Designing a minibinder against a non-specific lipid-transfer protein

A methionine at the end of a helix offered a flexible, greasy surface at the heart of the site on this target, a non-specific lipid-transfer protein from Acalypheae. All structures described here were computed, and the binding outcomes were predictions drawn from them rather than measurements.

The target sequence was: MRHLAGLLTILMLILGSAAGDPLPPCTVIVNQLNPCVPFLTRNVATPSQTCCGGVRYLANYSSSKGDRISICQCIEGSQSMFPLIDFSLISNLPASCSVPITLPKITPTFDCSTV

The starting 68-residue binder was: NLFDMNFTPEEKEERRRAHEKMMRRMERRIQKKLEENGGDPETQDQIRRMRRVMAEEEQMFEQMFGNQ

Structure prediction before any mutation:
């Protein structure tokens, strides 16, 4: 009974992902980059291993143009909430973490809908 | 931790104004897309995604700064 309930929960998540995993909410996306804050505030020269794990999480959504744009917009909108973060440094994370994705140079004027 | 930041009342007001400005900018982008290509199914999908992100940004702002 308990294993059947666990299997049904897993099946529901799998069925919800049949056409690709749905993009999580912005709060989840932004939280993936929370360990990157020391790098994004220029307090450390290289991102931590945990920060790079968050970058790899975002890479799982890099094949869909719509998802890439939505992730970009979540990060762009976050600029209004976190004035101490240099959001332009986000574009340096893929290379610094050896993750084969591209993240745009997000500035106050950058328009994510053009990606 | 981003969500544990303490803000003075003045700093909260500055963040609220910045958030409203960002939301107005995103709404202007949507209106421009509607004017230029509003009948296009791909454009309608892009607008739907943009509105979803805007709603999620509003929720995130309220979680961080909302206590009114």
């Amino acid at each position: 009974m308990r294993h059947l309930a666990g299997l049904l929960t897993i099946l529901m998540l799998i069925l919800g992902s049949a056409a690709g995993d749905p993009l999580p909410p912005c709060t989840v996306i932004v939280n993936q980059l929370n360990p990157c804050v020391p790098f994004l505030t220029r307090n450390v020269a290289t991102p931590s291993q945990t920060c790079c794990g968050g970058v790899r999480y975002l890479a799982n959504y890099s094949s869909s143009k719509g998802d890439r744009i939505s992730i970009c917009q979540c990060i762009e909108g976050s600029q209004s909430m976190f004035p101490l973060i240099d959001f332009s440094l986000i574009s340096n994370l893929p290379a610094s973490c050896s993750v084969p994705i591209t993240l745009p140079k997000i500035t106050p004027t950058f328009d994510c809908s053009t990606v | 931790n981003l969500f544990d930041m303490n803000f003075t009342p003045e700093e909260k007001e500055e963040r609220r104004r910045a958030h409203e400005k960002m939301m107005r900018r995103m709404e202007r982008r949507i209106q421009k897309k509607l004017e230029e290509n509003g009948g296009d199914p791909e454009t309608q999908d892009q607008i739907r995604r943009m509105r979803r992100v805007m709603a999620e940004e509003e929720q995130m702002f309220e979680q961080m700064f909302g206590n009114q």

That methionine, target Met81, formed a nonpolar patch with target Val30 and Phe82. The binder's opening loop lay against target Asn34, its first helix passed target Ser80 and Glu76, and its second ran from target Asp67 past Cys26 and Cys74 to the patch. Each variant was made from the best binder so far, the incumbent, and compared with it.

When it came to leucine in place of both Glu57 and Met60, predicted binding got far better. In the second helix, Leu57 kept the glutamate's contacts with target Cys74 and Gly77 and added Cys26 and Ser78, while Leu60 still covered target Thr27, Val30 and Met81. Removing a charge from a largely nonpolar seam probably helped, although neither mutation was tested alone. This variant became the incumbent.

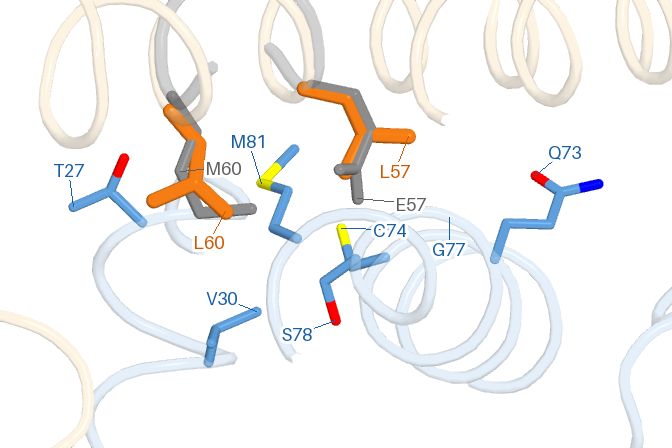
Leucines (orange) in place of Glu57 and Met60 (gray), with target residues including Val30, Cys74 and Met81 (blue). Throughout, dashed lines are the polar contacts of just the one model drawn; a bond that most other predictions lack is treated as absent in the text.

Here was the takeaway for glutamate in place of Arg25 and glutamine in place of Val53: predicted binding deteriorated sharply. Binder position 25 lost its salt bridge to target Glu76 and its hydrogen bond to the target Pro108 backbone. Gln53 lost target Gln73 and Cys74, and binder Arg49 released target Gly66 and Asp67. Charge repulsion and poorer packing were both plausible causes.

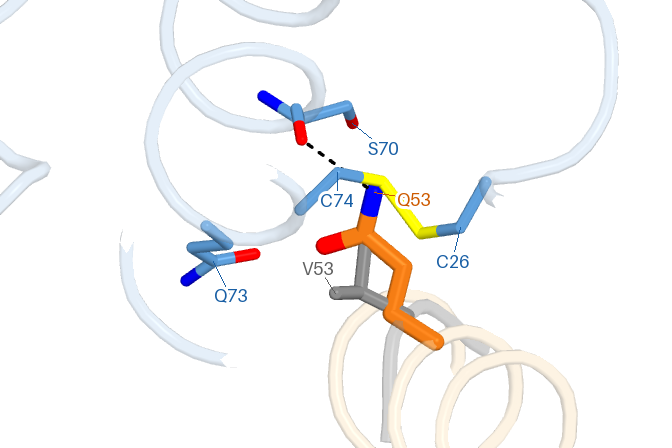
Glutamine in place of Val53, with target Cys26, Ser70, Gln73 and Cys74.

Methionine in place of Leu2, with histidine in place of Phe61, was neutral for predicted binding. Met2 kept the loop's backbone hydrogen bond to target Asn34 but missed target Ile85, and His61 only grazed target Met81. The lost packing seemed dispensable, and the incumbent stayed.

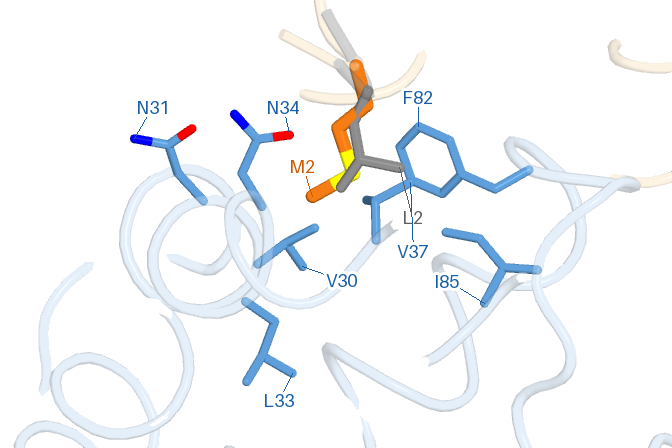
Methionine in place of Leu2, with target Asn34, Val37, Phe82 and Ile85.

Now, with lysine in place of Asp4, phenylalanine in place of Met50, aspartate in place of Glu56 and valine in place of Met64, modelled binding got better. Phe50 rested against target Gln73, which the methionine had only brushed. Asp56 kept the hydrogen bond to the target Cys26 backbone, Val64 kept target Phe82 but left Met81, and Lys4 made no lasting contact. Binder Gln63 also reached target Thr27. Added packing may have contributed, and all four mutations were carried forward.

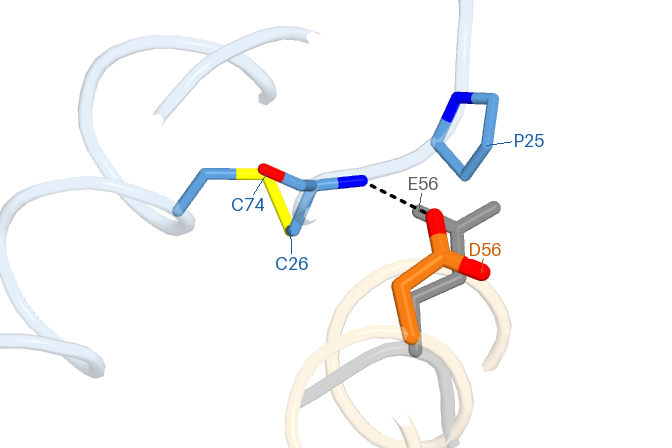
Aspartate in place of Glu56, with target Pro25, Cys26 and Cys74.

The takeaway for glutamate in place of Asp45 and methionine in place of Val64 was that predicted binding held steady. Binder position 45 stayed clear of the target, and either nonpolar side chain at 64 reached target Phe82. Neither mutation was kept.

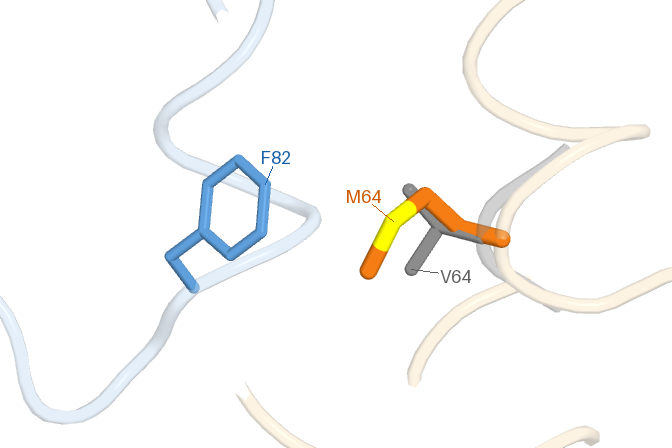
Methionine in place of Val64, with target Phe82.

Lysine in place of Arg25, with asparagine in place of Glu58, was predicted to be neutral and was not adopted. Lys25 preserved the bonds to target Glu76 and Pro108, suggesting that either long, positive side chain could serve. Binder position 58 had no stable partner before or after.

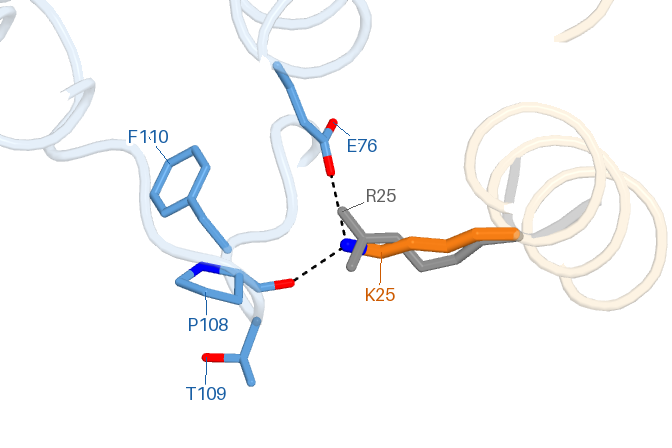
Lysine in place of Arg25, with target Glu76 and Pro108.

As for glutamate in place of Phe50 and tyrosine in place of Phe65, computed binding stayed where it was, as did the incumbent. Glu50 still lay against target Gln73, so an aromatic ring seemed unnecessary there. Tyr65 added a hydrogen bond to the target Met81 backbone, and binder Arg25 one to the target Phe110 backbone, without net benefit.

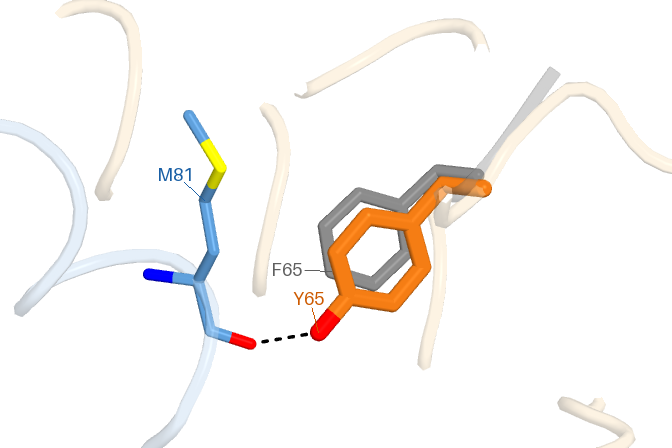
Tyrosine in place of Phe65, with target Met81.

Here was the result for phenylalanine in place of Leu2, glutamate in place of Arg15, glutamine in place of Arg29 and asparagine in place of Phe50: predicted binding deteriorated greatly. Binder Arg15 had bonded to the target Ser80 backbone and leaned on target Met81 and Pro83, all of which Glu15 scarcely reached. Gln29 lost the salt bridge to target Glu76, and Asn50 only skimmed target Gln73. These losses apparently outweighed any gain from Phe2 reaching target Val30.

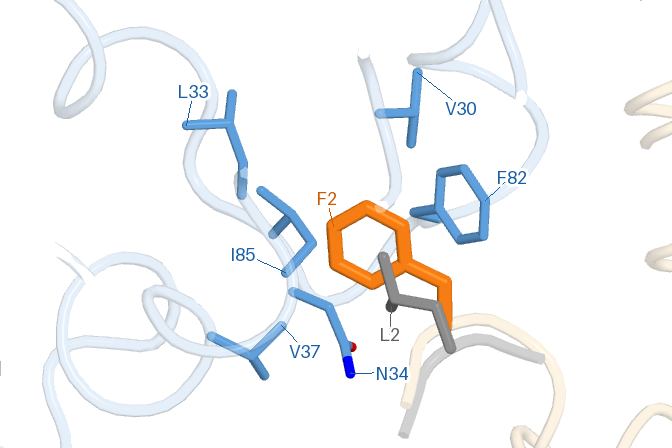
Phenylalanine in place of Leu2, with target Val30, Asn34 and Phe82.

Glutamine in place of Arg15, lysine in place of Arg29, arginine in place of Lys33 and histidine in place of Leu60 were together highly unfavorable for predicted binding. The complex could not be modelled reliably, leaving the new contacts unknown. A polar histidine against target Val30 and Met81 was one suspect, and the loss of binder Arg15 another.

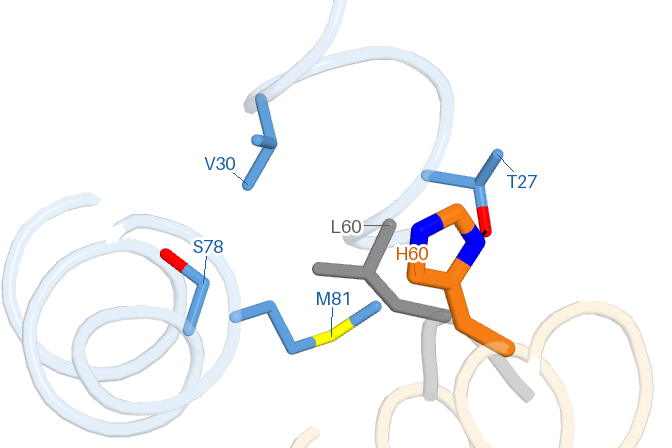
Histidine in place of Leu60, with target Thr27, Val30 and Met81.

When it came to glutamine in place of Arg15, valine in place of Arg25, serine in place of Arg49 and glutamine in place of Leu57, predicted binding got far worse. No dependable bound arrangement emerged. The arginines had bonded to target Ser80, Glu76 and Asp67, respectively, and the leucine had covered target Cys26 and Cys74, so both binder helices probably lost their footing.

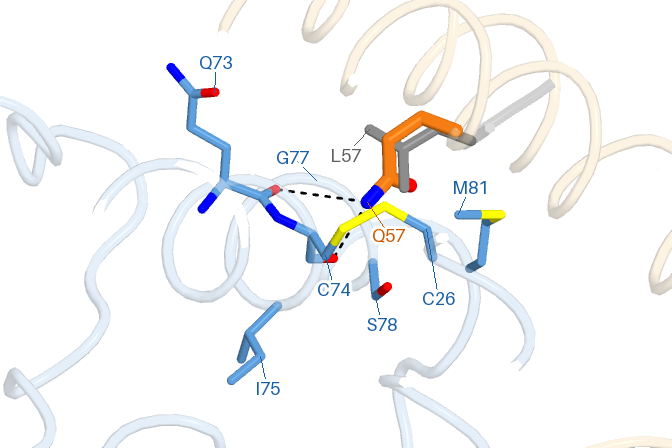
Glutamine in place of Leu57, with target Cys26, Cys74 and Gly77.

The takeaway for methionine in place of Phe3, asparagine in place of Met26, leucine in place of Lys33 and phenylalanine in place of Leu57 was a steep fall in predicted binding. Phe57 traded target Cys26 for Met81, hinting that shape mattered as well as greasiness. Met3 shifted from target Asn31 to Asn34, Asn26 drew back from target Glu76, and Leu33 lost a faint contact with target Ser113, so the ring could not take sole blame.

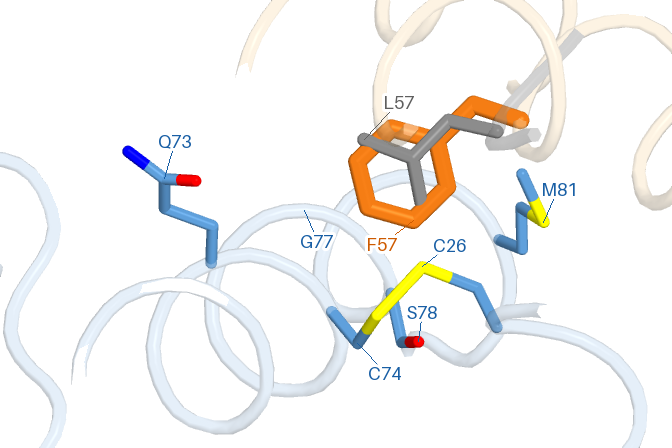
Phenylalanine in place of Leu57, with target Cys26, Cys74, Gly77 and Met81.

Arginine in place of Gln59, with histidine in place of Phe61, was neutral for modelled binding and left the incumbent standing. Binder position 59 still only brushed target Thr27, while His61 lay against target Met81 as the phenylalanine had. This edge of the patch appeared to tolerate a more polar ring.

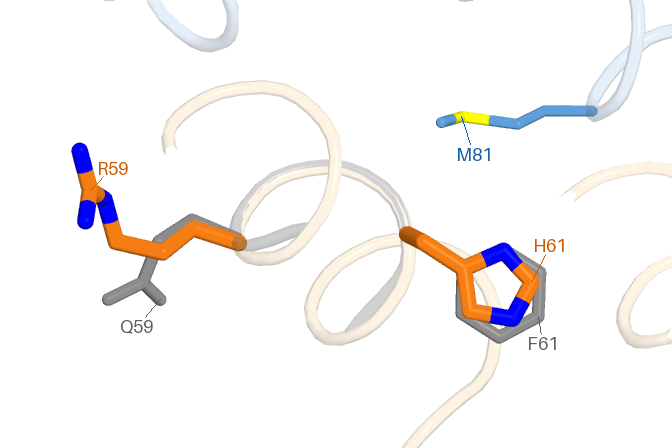
Histidine in place of Phe61 and arginine in place of Gln59, with target Met81.

Now, with glutamate in place of Arg15, alanine in place of Arg25, asparagine in place of Asp56 and arginine in place of Leu57, predicted binding got much worse. The binder's placement was uncertain, so only the old contacts offered clues. Alanine could not pair with target Glu76, and arginine would have brought bulk and charge against target Cys26 and Cys74.

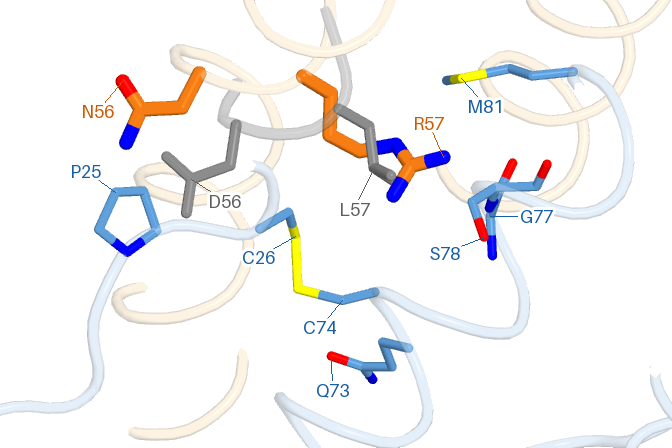
Arginine in place of Leu57 and asparagine in place of Asp56, overlaid on the incumbent's pose, with target Pro25, Cys26 and Cys74.

Here was the takeaway for valine in place of Met5, glycine in place of Arg29, arginine in place of Asp56 and methionine in place of Leu57: computed binding deteriorated severely. No trustworthy complex was obtained. Binder Met5 had lacked a stable partner, which pointed toward the other mutations. Glycine removed the charge facing target Glu76 and may have loosened the first helix, while Arg56 and Met57 replaced residues that had met target Cys26.

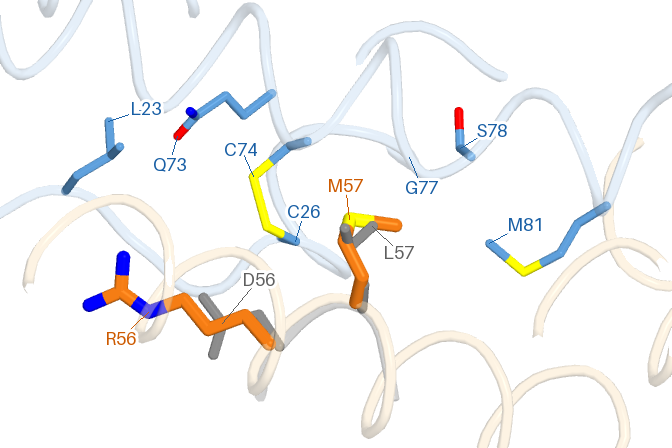
Methionine in place of Leu57 and arginine in place of Asp56, with target Leu23, Cys26 and Cys74.

Isoleucine in place of both Phe3 and Val53, lysine in place of Met26 and leucine in place of Val64 were unfavorable for predicted binding. Ile53 added target Cys26, Leu64 added target Met81, and Ile3 moved from target Asn31 to Val37. Lys26 formed a salt bridge with target Glu76 while binder Arg29 lost its own, perhaps through competition. Binder Asn1 and Arg15 also let go of target Asn34 and Met81, respectively, so local gains came with losses elsewhere.

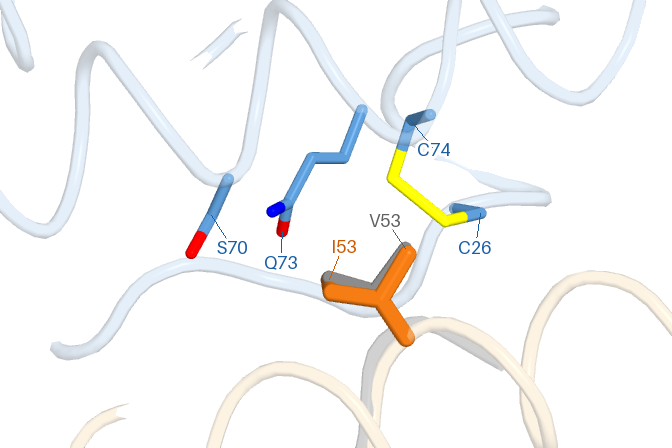
Isoleucine in place of Val53, with target Cys26, Ser70, Gln73 and Cys74.

As for glutamine in place of Arg25, phenylalanine in place of Met26, leucine in place of Arg29 and proline in place of Arg49, predicted binding got far worse. The binder could not be placed with confidence. The positive partners of target Glu76 and Asp67 were gone, and proline may also have distorted the second helix.

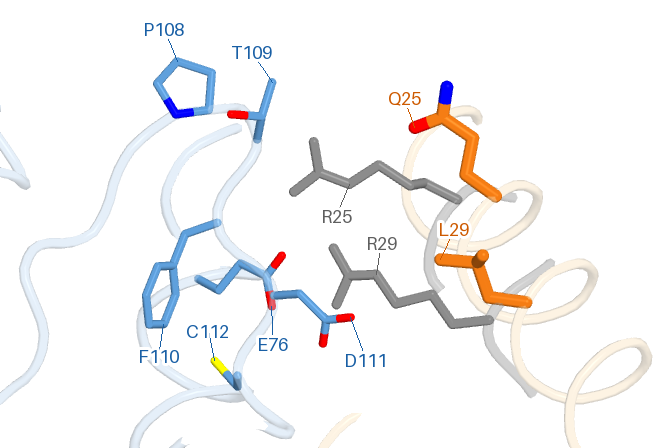
Glutamine in place of Arg25 and leucine in place of Arg29, overlaid on the incumbent's pose, with target Glu76 and Pro108.

The takeaway for alanine in place of Leu57 and phenylalanine in place of Leu60 was that modelled binding deteriorated sharply. Ala57 lost target Cys26, Cys74 and Gly77, presumably being too short to reach them. Phe60 spread onto target Phe82, and the binder's opening loop lost its hydrogen bonds to target Asn34. Either a gap or crowding could have been responsible.

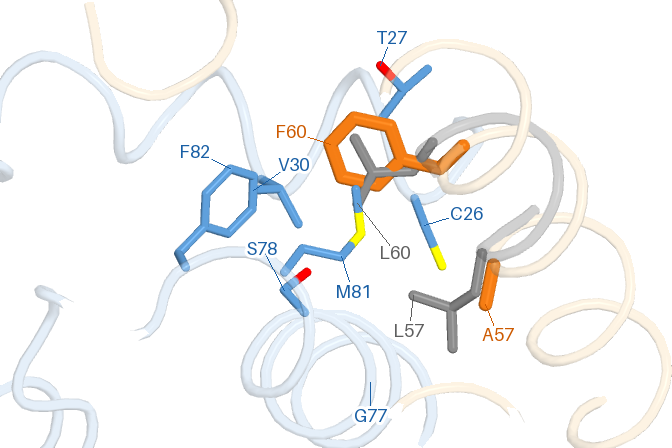
Alanine in place of Leu57 and phenylalanine in place of Leu60, with target Cys26, Val30, Met81 and Phe82.

Tyrosine in place of Arg15, valine in place of Ala18, serine in place of Met22 and aspartate in place of Gln59 were unfavorable for predicted binding. Tyr15 kept target Pro83 but lost Met81 and the bond to Ser80, and the small Ser22 hardly reached target Gly77. Val18 settled against target Ser80, evidently without compensating, and Asp59 stayed at the fringe of target Thr27.

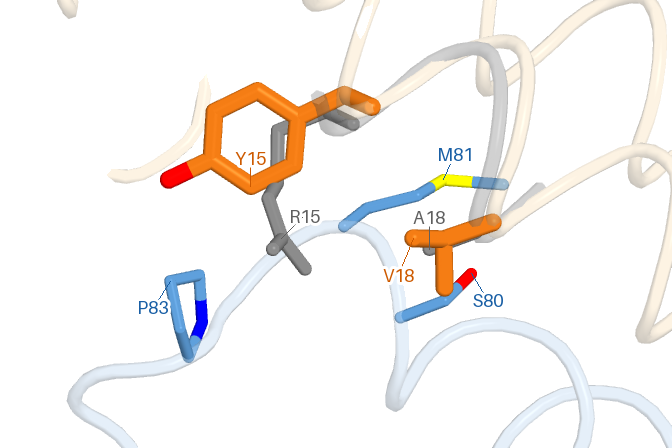
Tyrosine in place of Arg15 and valine in place of Ala18, with target Ser80, Met81 and Pro83.

When it came to asparagine in place of Arg49 and tryptophan in place of Asp56, predicted binding stayed about where it was. Asn49 gave up the salt bridge to target Asp67. Trp56 lost the hydrogen bond to target Cys26 but stretched across target Leu23, Pro24, Pro25 and Cys26. The broader packing may have offset the lost bonds, or those bonds may have mattered little. Neither mutation was kept.

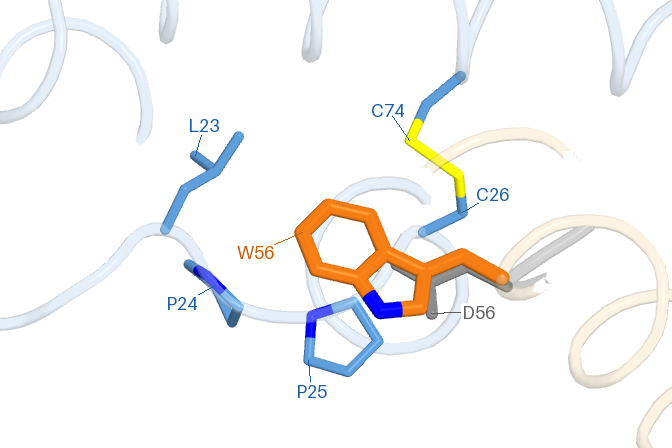
Tryptophan in place of Asp56, with target Leu23, Pro24, Pro25 and Cys26.

The best design overall, predicted to bind far better than the start, carried Lys4, Phe50, Asp56, Leu57, Leu60 and Val64: NLFKMNFTPEEKEERRRAHEKMMRRMERRIQKKLEENGGDPETQDQIRRFRRVMADLEQLFEQVFGNQ

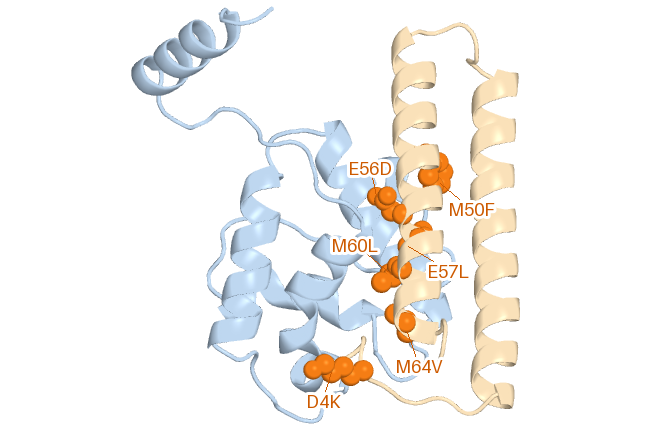
The final complex, with the target pale blue, the binder pale orange and side chains that differ from the start as orange spheres.

The predictions favored leucine at binder position 57, against target Cys26, Cys74 and Gly77, and at 60, against target Thr27, Val30 and Met81. Around this nonpolar core they favored binder Arg15 at the target Ser80 backbone, and positive charge facing target Glu76, from arginine or lysine at binder position 25 and arginine at 29. Binder Val53 and the opening loop's bonds to target Asn34 rounded out the interface. Binder positions 2, 49, 50, 56, 61, 64 and 65 each accepted an alternative with little predicted change.

The predictions argued against charged, polar, tiny or aromatic replacements for the core leucines, against replacing binder Arg15, and against removing or reversing the charges facing target Glu76. Because mutations always came in groups, these preferences remained inferences. Together they pointed to medium-sized aliphatic side chains on the second helix, supported by long, positive ones on the first.